Student: The target is the HMA domain of the cation-transporting ATPase HMA5, from Oryza sativa subsp. japonica.

Target sequence: DKILLGLTGLHTERDVNVLHDILKKMIGLRQFDVNATVSEVEIIFDPEAVGLRSIVDAIETGSNGRL

Starting minibinder: SIYVFLPEKDGFENVYMKLRFPKEEVTVTVGDDTTVVLRREGNRLTMTLNHKGKTYTGTVTFEEGEKIMITIKIPKKIRKIMRKVVKKIKKKLQ

Computed backbone of the complex, before any changes:
């Protein structure tokens, strides 16, 4: 499955690094492409391995709600 | 805040937004043809988008203290405008 996430706290290179660290640890993500210029990340994932809610929760928890 | 564009059939997509809404009402405009109102009534939040005279509405009931997950179904072709809407909503919410 393919989704486009907007993260209103995603602005700086540090923000990108935080997001990368969170997402690279997740099981079931096939690919993600971060675009800090528009504060978005495109994610391709296996819906049998991970759900949208899990992805959103992981980002919120891993960034302490800042992203 | 996190928002998600999730495609649906028939040229529509669901836009999910996870946000805190401490205000009673927020109105944003994009260009001269798009107006969005988010209005809180107790534990209910309603988002109404008017684009070129067409109206789209999403409503959610939430628990106090939680971030709100609100969804609105819109035509895929207005995604660019919706990005601007979300940015303006964030600015008004801090």
């Amino acid at each position: 499955d393919k989704i486009l996430l907007g993260l209103t706290g995603l602005h700086t290179e540090r923000d990108v690094n935080v997001l990368h660290d969170i997402l690279k640890k997740m099981i079931g993500l096939r690919q993600f492409d971060v675009n800090a210029t528009v504060s978005e990340v495109e994610i391709i994932f296996d819906p049998e391995a991970v759900g949208l809610r899990s992805i959103v929760d992981a980002i919120e928890t891993g960034s302490n709600g800042r992203l | 805040s996190i928002y998600v564009f999730l495609p649906e059939k028939d040229g529509f997509e669901n836009v999910y937004m996870k946000l805190r809404f401490p205000k009673e009402e927020v109105t944003v405009t994009v260009g001269d043809d798009t107006t969005v109102v988010l209005r809180r009534e107790g534990n209910r939040l309603t988002m109404t988008l008017n684009h070129k005279g067409k109206t789209y509405t999403g409503t959610v009931t939430f628990e106090e203290g939680e971030k709100i997950m609100i969804t609105i179904k819109i035509p895929k072709k207005i995604r660019k405008i919706m990005r601007k809407v979300v940015k303006k909503i964030k600015k008004k919410l801090q």

All structures and outcomes here are computed predictions rather than measurements, and real binding may differ.

What happens with L to K at position 6 of the binder?

Tutor: The modelled interface improves, and this becomes the working design. The starting binder has no reliable placement on the target, so there are no old contacts to compare. K6, in the binder's first strand, rests against target I3. Lysine can make such a contact through its hydrocarbon stem while leaving its charged tip exposed, which may suit this spot better than leucine.

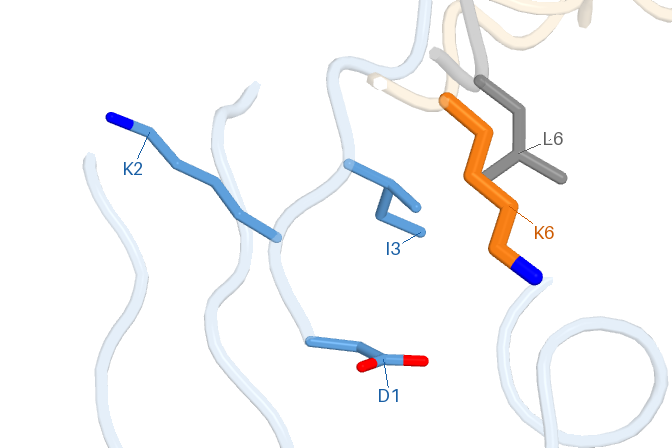
L to K at position 6 near target D1, K2 and I3, with the old side chain in gray, the new one in orange and target residues in blue. These views use one predicted model apiece and draw its polar contacts as dashes; a bond that most other predictions lack is treated as absent in the text.

Student: What about F to I at position 5, next door?

Tutor: That design is less likely to bind, by the model, so F5 stays. The phenylalanine lies against target L4, and their backbones share a hydrogen bond. With isoleucine, the binder's placement becomes uncertain. Isoleucine generally suits strands, so its smaller, branched shape is a likelier problem than its backbone preference.

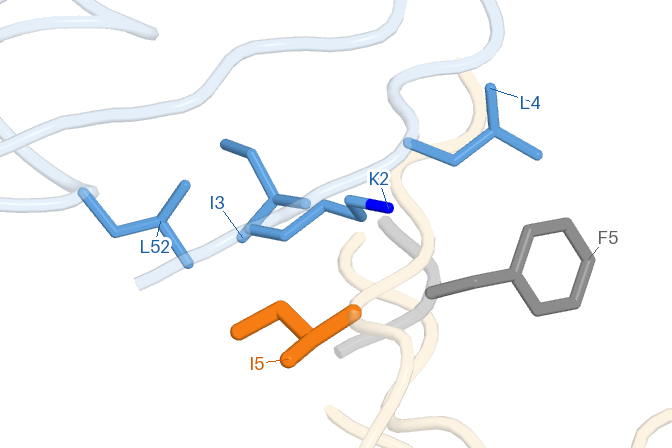
F to I at position 5, with target K2, I3, L4 and L52.

Student: And F to E at position 5?

Tutor: The modelled interface deteriorates sharply, and the substitution is dropped. No dependable arrangement of the two chains remains. Glutamate puts a charge where the ring covers target L4, probably a poor match for that nonpolar side chain.

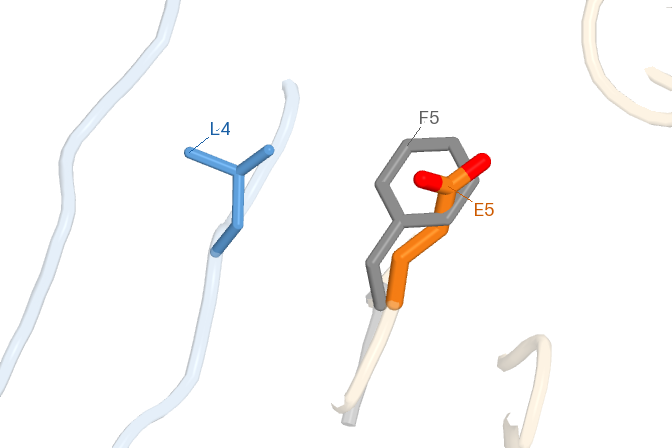
F to E at position 5, beside target L4.

Student: How does Y to F at position 3 fare together with F to A at position 5?

Tutor: By the model, this design is far less likely to bind, and neither substitution is kept. In the working design, binder Y3 and F5 touch target G6 and L4 respectively and hydrogen-bond to their backbones, pairing strand with strand. Without the tyrosine's hydroxyl and the ring at position 5, the binder has no clear docking position. This pair alone cannot tell us how much each loss costs.

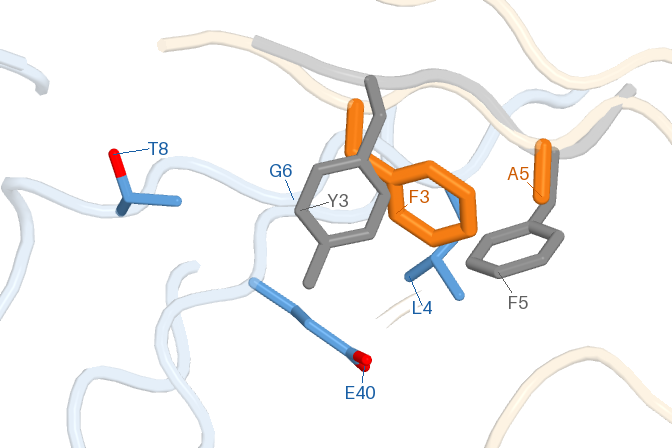
Y to F at position 3 and F to A at position 5, with target L4, G6, T8 and E40.

Student: What does K to F at position 18 do?

Tutor: It improves the modelled interface, so F18 joins K6 in the working design. The lysine, in the binder's second strand, has no consistent contact with the target. Phenylalanine reaches L52 and V56 on a target helix, and covering that hydrophobic patch plausibly explains the gain. Binder K67, in a loop, also gains a salt bridge with target E60.

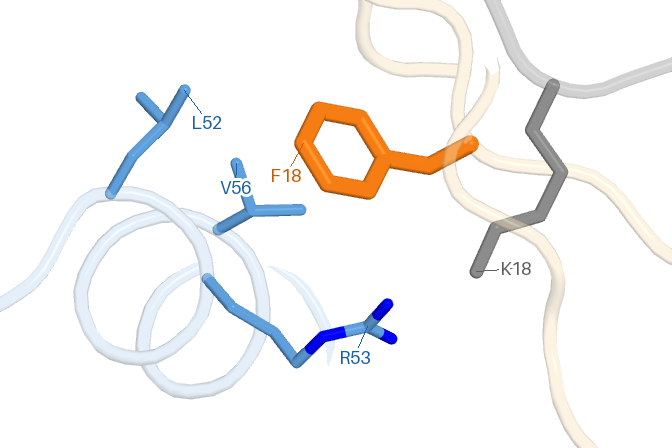
K to F at position 18, with target L52, R53 and V56.

Student: Suppose the substitution is F to W at position 5.

Tutor: Then the modelled interface deteriorates, and phenylalanine is retained. Tryptophan preserves both the backbone hydrogen bond and the packing with target L4, but binder I2 loses its contact with target E60. Perhaps the larger ring shifts how the first strand sits.

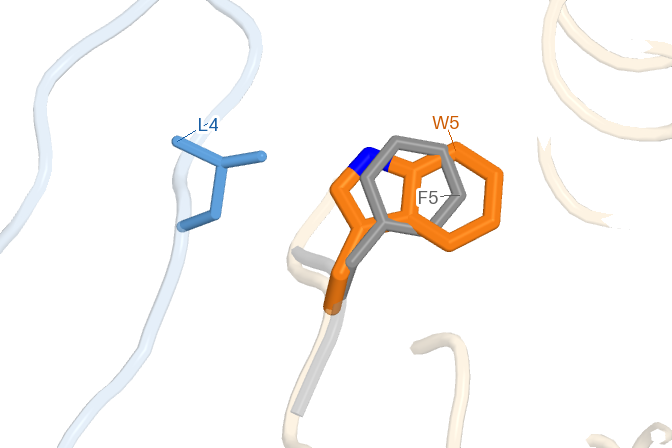
F to W at position 5, next to target L4.

Student: What comes of S to G at position 1?

Tutor: The binder is more likely to bind, by the model, and G1 is carried forward. At this end of the chain, serine hydrogen-bonds to target T8 through both backbone and side chain. Glycine gives up the side-chain bond, keeps the backbone ones and adds a backbone bond with target L67. Binder I2 also gains contact with target L5. A more flexible tip may let the adjoining strand settle better.

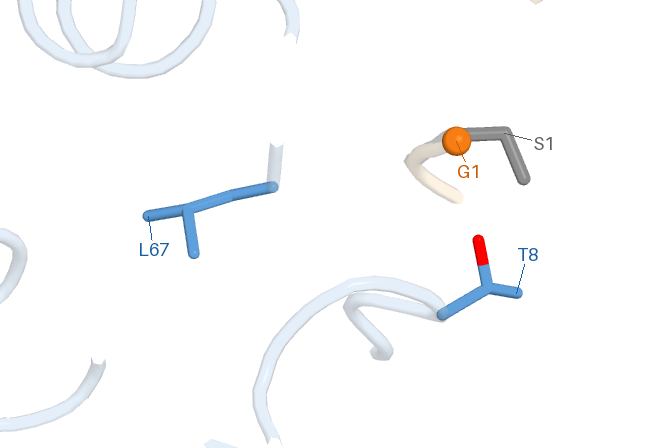
S to G at position 1, with target T8 and L67.

Student: How about Y to L at position 16 combined with R to K at position 83?

Tutor: The modelled interface deteriorates greatly, so both are discarded. Y16, in the binder's second strand, sits against target L52, which leucine only grazes. In the binder's helix, lysine keeps the salt bridge that R83 makes with target E40. Elsewhere, binder K6 loses a salt bridge with target D1. Reduced packing is a reasonable suspect, but the two substitutions' effects cannot be separated.

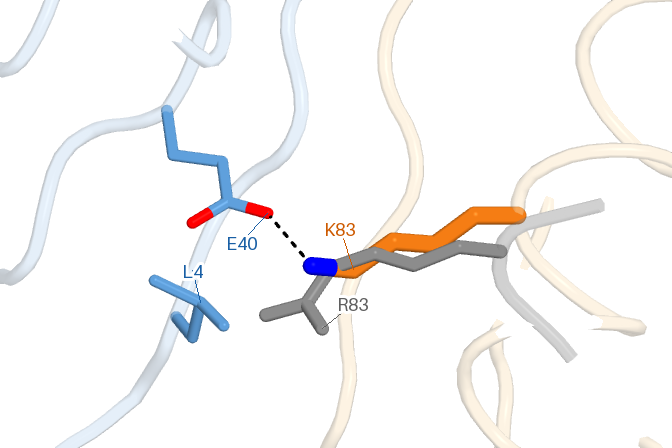
R to K at position 83, with target L4 and E40.

Student: What is the result of M to Y at position 69?

Tutor: A design less likely to bind, by the model, so M69 remains. The methionine, in the binder's seventh strand, only brushes target R53, whereas tyrosine lies against it and forms a hydrogen bond. Those contacts look favorable and do not explain the outcome.

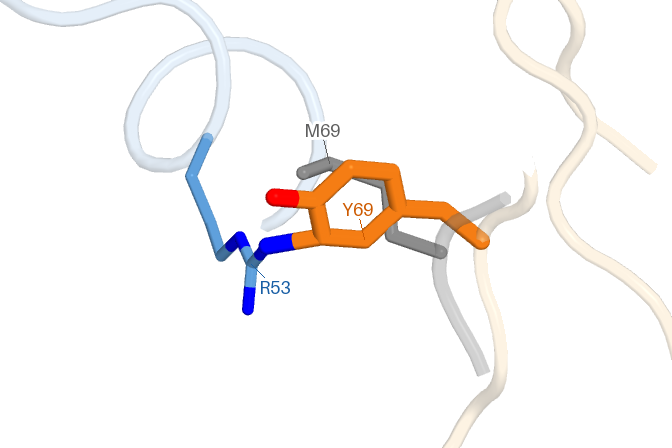
M to Y at position 69, beside target R53.

Student: And Y to Q at position 3?

Tutor: Here the modelled interface deteriorates severely, and Y3 is kept. Tyrosine lies over target G6 and bonds to its backbone, while the glutamine design cannot be placed with confidence. Glycine has no side chain, so it probably leaves an open patch that a flat ring covers better than a flexible polar group.

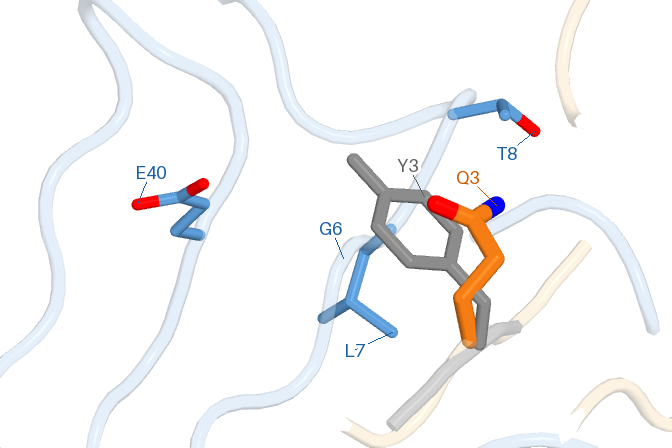
Y to Q at position 3, with target G6, L7, T8 and E40.

Student: Where does G to F at position 1 lead?

Tutor: To an improved modelled interface, and F1 enters the working design. Its backbone bonds to target T8 persist, though the one to target L67 goes. Binder Y3 gains contact with target T8 and a hydrogen bond to target E40, and binder K90 bonds to the backbone of target T8. The benefit seems indirect, since the new ring shows no packing of its own against the target in this design.

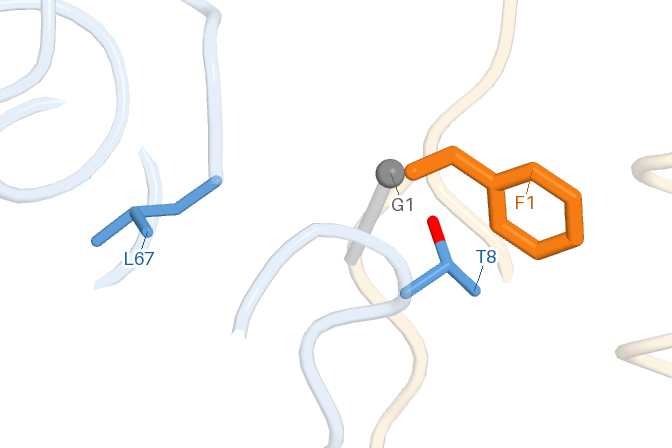
G to F at position 1, with target T8 and L67.

Student: What about F to Y at position 18?

Tutor: Binding becomes less likely, by the model, and the working design keeps F18. Both rings touch target V56, and tyrosine also reaches target E60. Binder F1 gains a backbone bond with target L67, binder M69 meets target V56, and binder K90 switches its hydrogen bond from the backbone of target T8 to the side chain. The added contacts do not account for the decline, though a hydroxyl may be costly to accommodate by this hydrophobic patch.

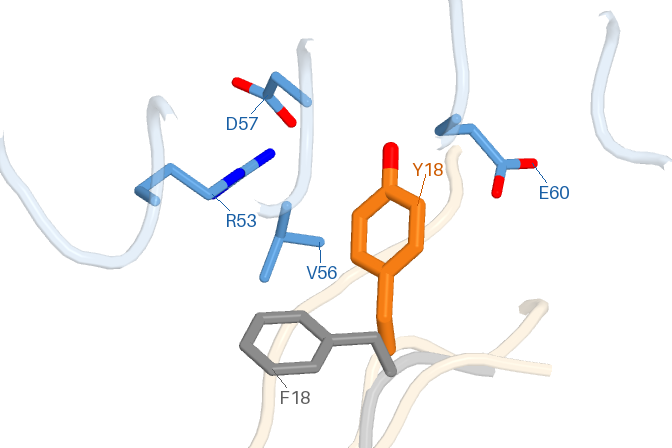
F to Y at position 18, with target R53, V56, D57 and E60.

Student: How does K to Y at position 90 turn out?

Tutor: The modelled interface improves, and Y90 is adopted. From the binder's helix, lysine touches target T8 and hydrogen-bonds to its backbone. Tyrosine keeps only the packing, and binder Y3 loses its own contact with that threonine. A rigid ring might cover this spot at less cost than pinning down a flexible lysine, but the contacts alone do not show why it helps.

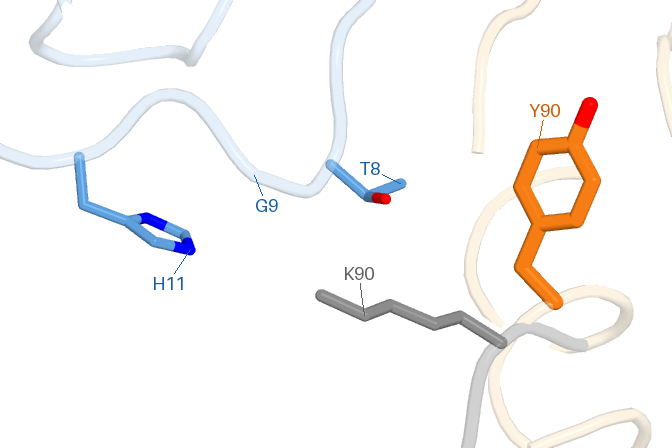
K to Y at position 90, with target T8, G9 and H11.

Student: With the working design now changed, what does M to Y at position 69 do?

Tutor: The modelled interface again deteriorates, so methionine stays. This time both side chains rest against target R53, and tyrosine makes no hydrogen bond to it. The cause remains unclear, but the preference for methionine holds in both backgrounds.

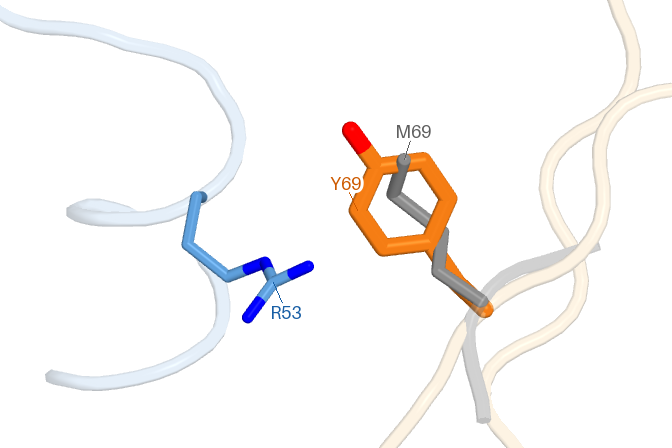
M to Y at position 69, shown with target R53.

Student: What follows from Y to R at position 3?

Tutor: The design is much less likely to bind, by the model, and is set aside. Tyrosine provides the backbone bond and packing with target G6, plus a hydrogen bond to target E40. Arginine merely skims target L4, L5, G6 and L7, forming no salt bridge with that glutamate despite its charge. As with glutamine, a flexible polar chain seems unable to replace the ring.

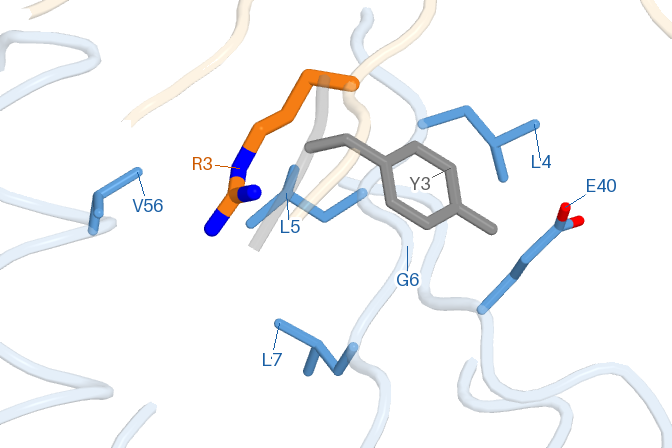
Y to R at position 3, with target L4, L5, G6, L7, E40 and V56.

Student: And F to G at position 1 along with I to F at position 2?

Tutor: Together they improve the modelled interface, and both go into the working design. Glycine keeps the backbone bonds to target T8 but loses the packing that F1 has by now made there. F2, in the first strand, retains isoleucine's contacts with target L5, L7, V56, I59 and E60 and extends to target L67. Binder K67 gains a salt bridge with target D57. The larger side chain may better fill the groove between the target's strand and helix, although neither substitution can be credited alone.

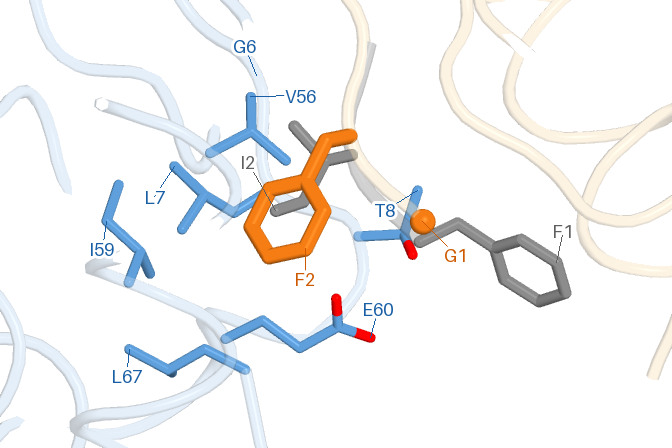
F to G at position 1 and I to F at position 2, with target G6, L7, T8, V56, I59, E60 and L67.

Student: What happens with F to G at position 5?

Tutor: The modelled interface deteriorates steeply, and F5 stays. Glycine keeps the backbone bond with target L4 but has no side chain to lay against it. Binder F2 also loses target L67, binder F18 loses target R53, and binder K67 loses its salt bridge with target D57. Missing packing and a floppier strand may together loosen the wider interface.

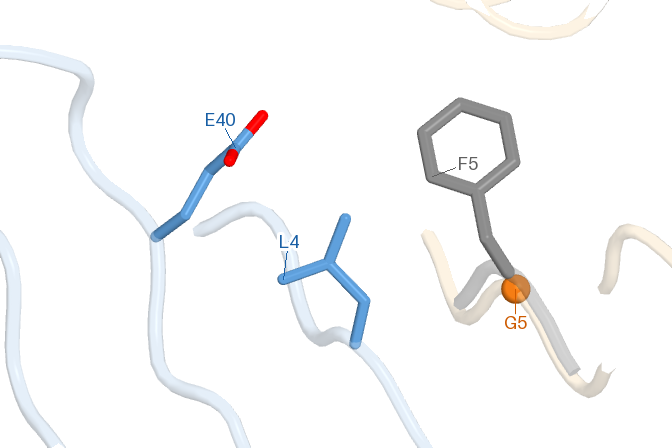
F to G at position 5, with target L4 and E40.

Student: Which design comes out best overall?

Tutor: The one carrying S to G at position 1, I to F at position 2, L to K at position 6, K to F at position 18 and K to Y at position 90. By the model, it is far more likely to bind than the start, and its interface is predicted with confidence.

Final sequence: GFYVFKPEKDGFENVYMFLRFPKEEVTVTVGDDTTVVLRREGNRLTMTLNHKGKTYTGTVTFEEGEKIMITIKIPKKIRKIMRKVVKKIYKKLQ

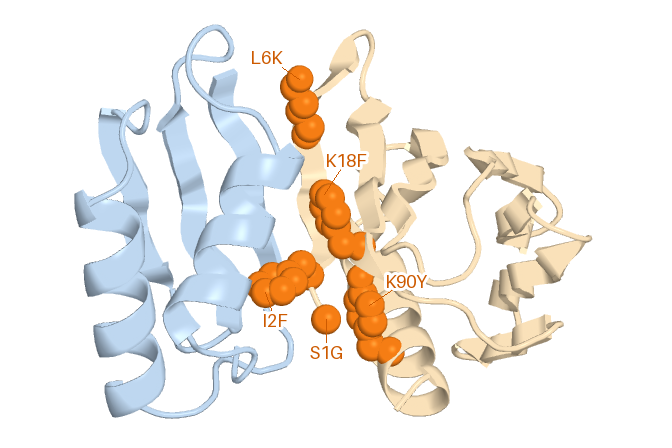
The whole final complex, with the target in pale blue, the binder in pale orange and side chains that differ from the start as orange spheres.

Student: So what does this target want from a binder?

Tutor: The predictions favor a strand that pairs with the target's own, with backbone hydrogen bonds from binder positions 1, 3 and 5 to target T8, G6 and L4. Tyrosine is preferred at position 3 and phenylalanine at position 5, while position 1 accepts glycine or phenylalanine.

They also favor hydrophobic cover beside that strand. Binder F2 and V4 span the target's strand and helix, binder Y16 and F18 cover the helix around target L52 and V56, and binder Y90 lies against target T8. Positive side chains complete the interface, with binder K6 meeting target D1, binder K67 meeting target D57 and E60, and binder R83 meeting target E40.

The predictions argue most strongly against flexible polar replacements at position 3 and tiny or acidic ones at position 5. Isoleucine and tryptophan at position 5 also fare worse, as does tyrosine at positions 18 and 69, even where it adds contacts.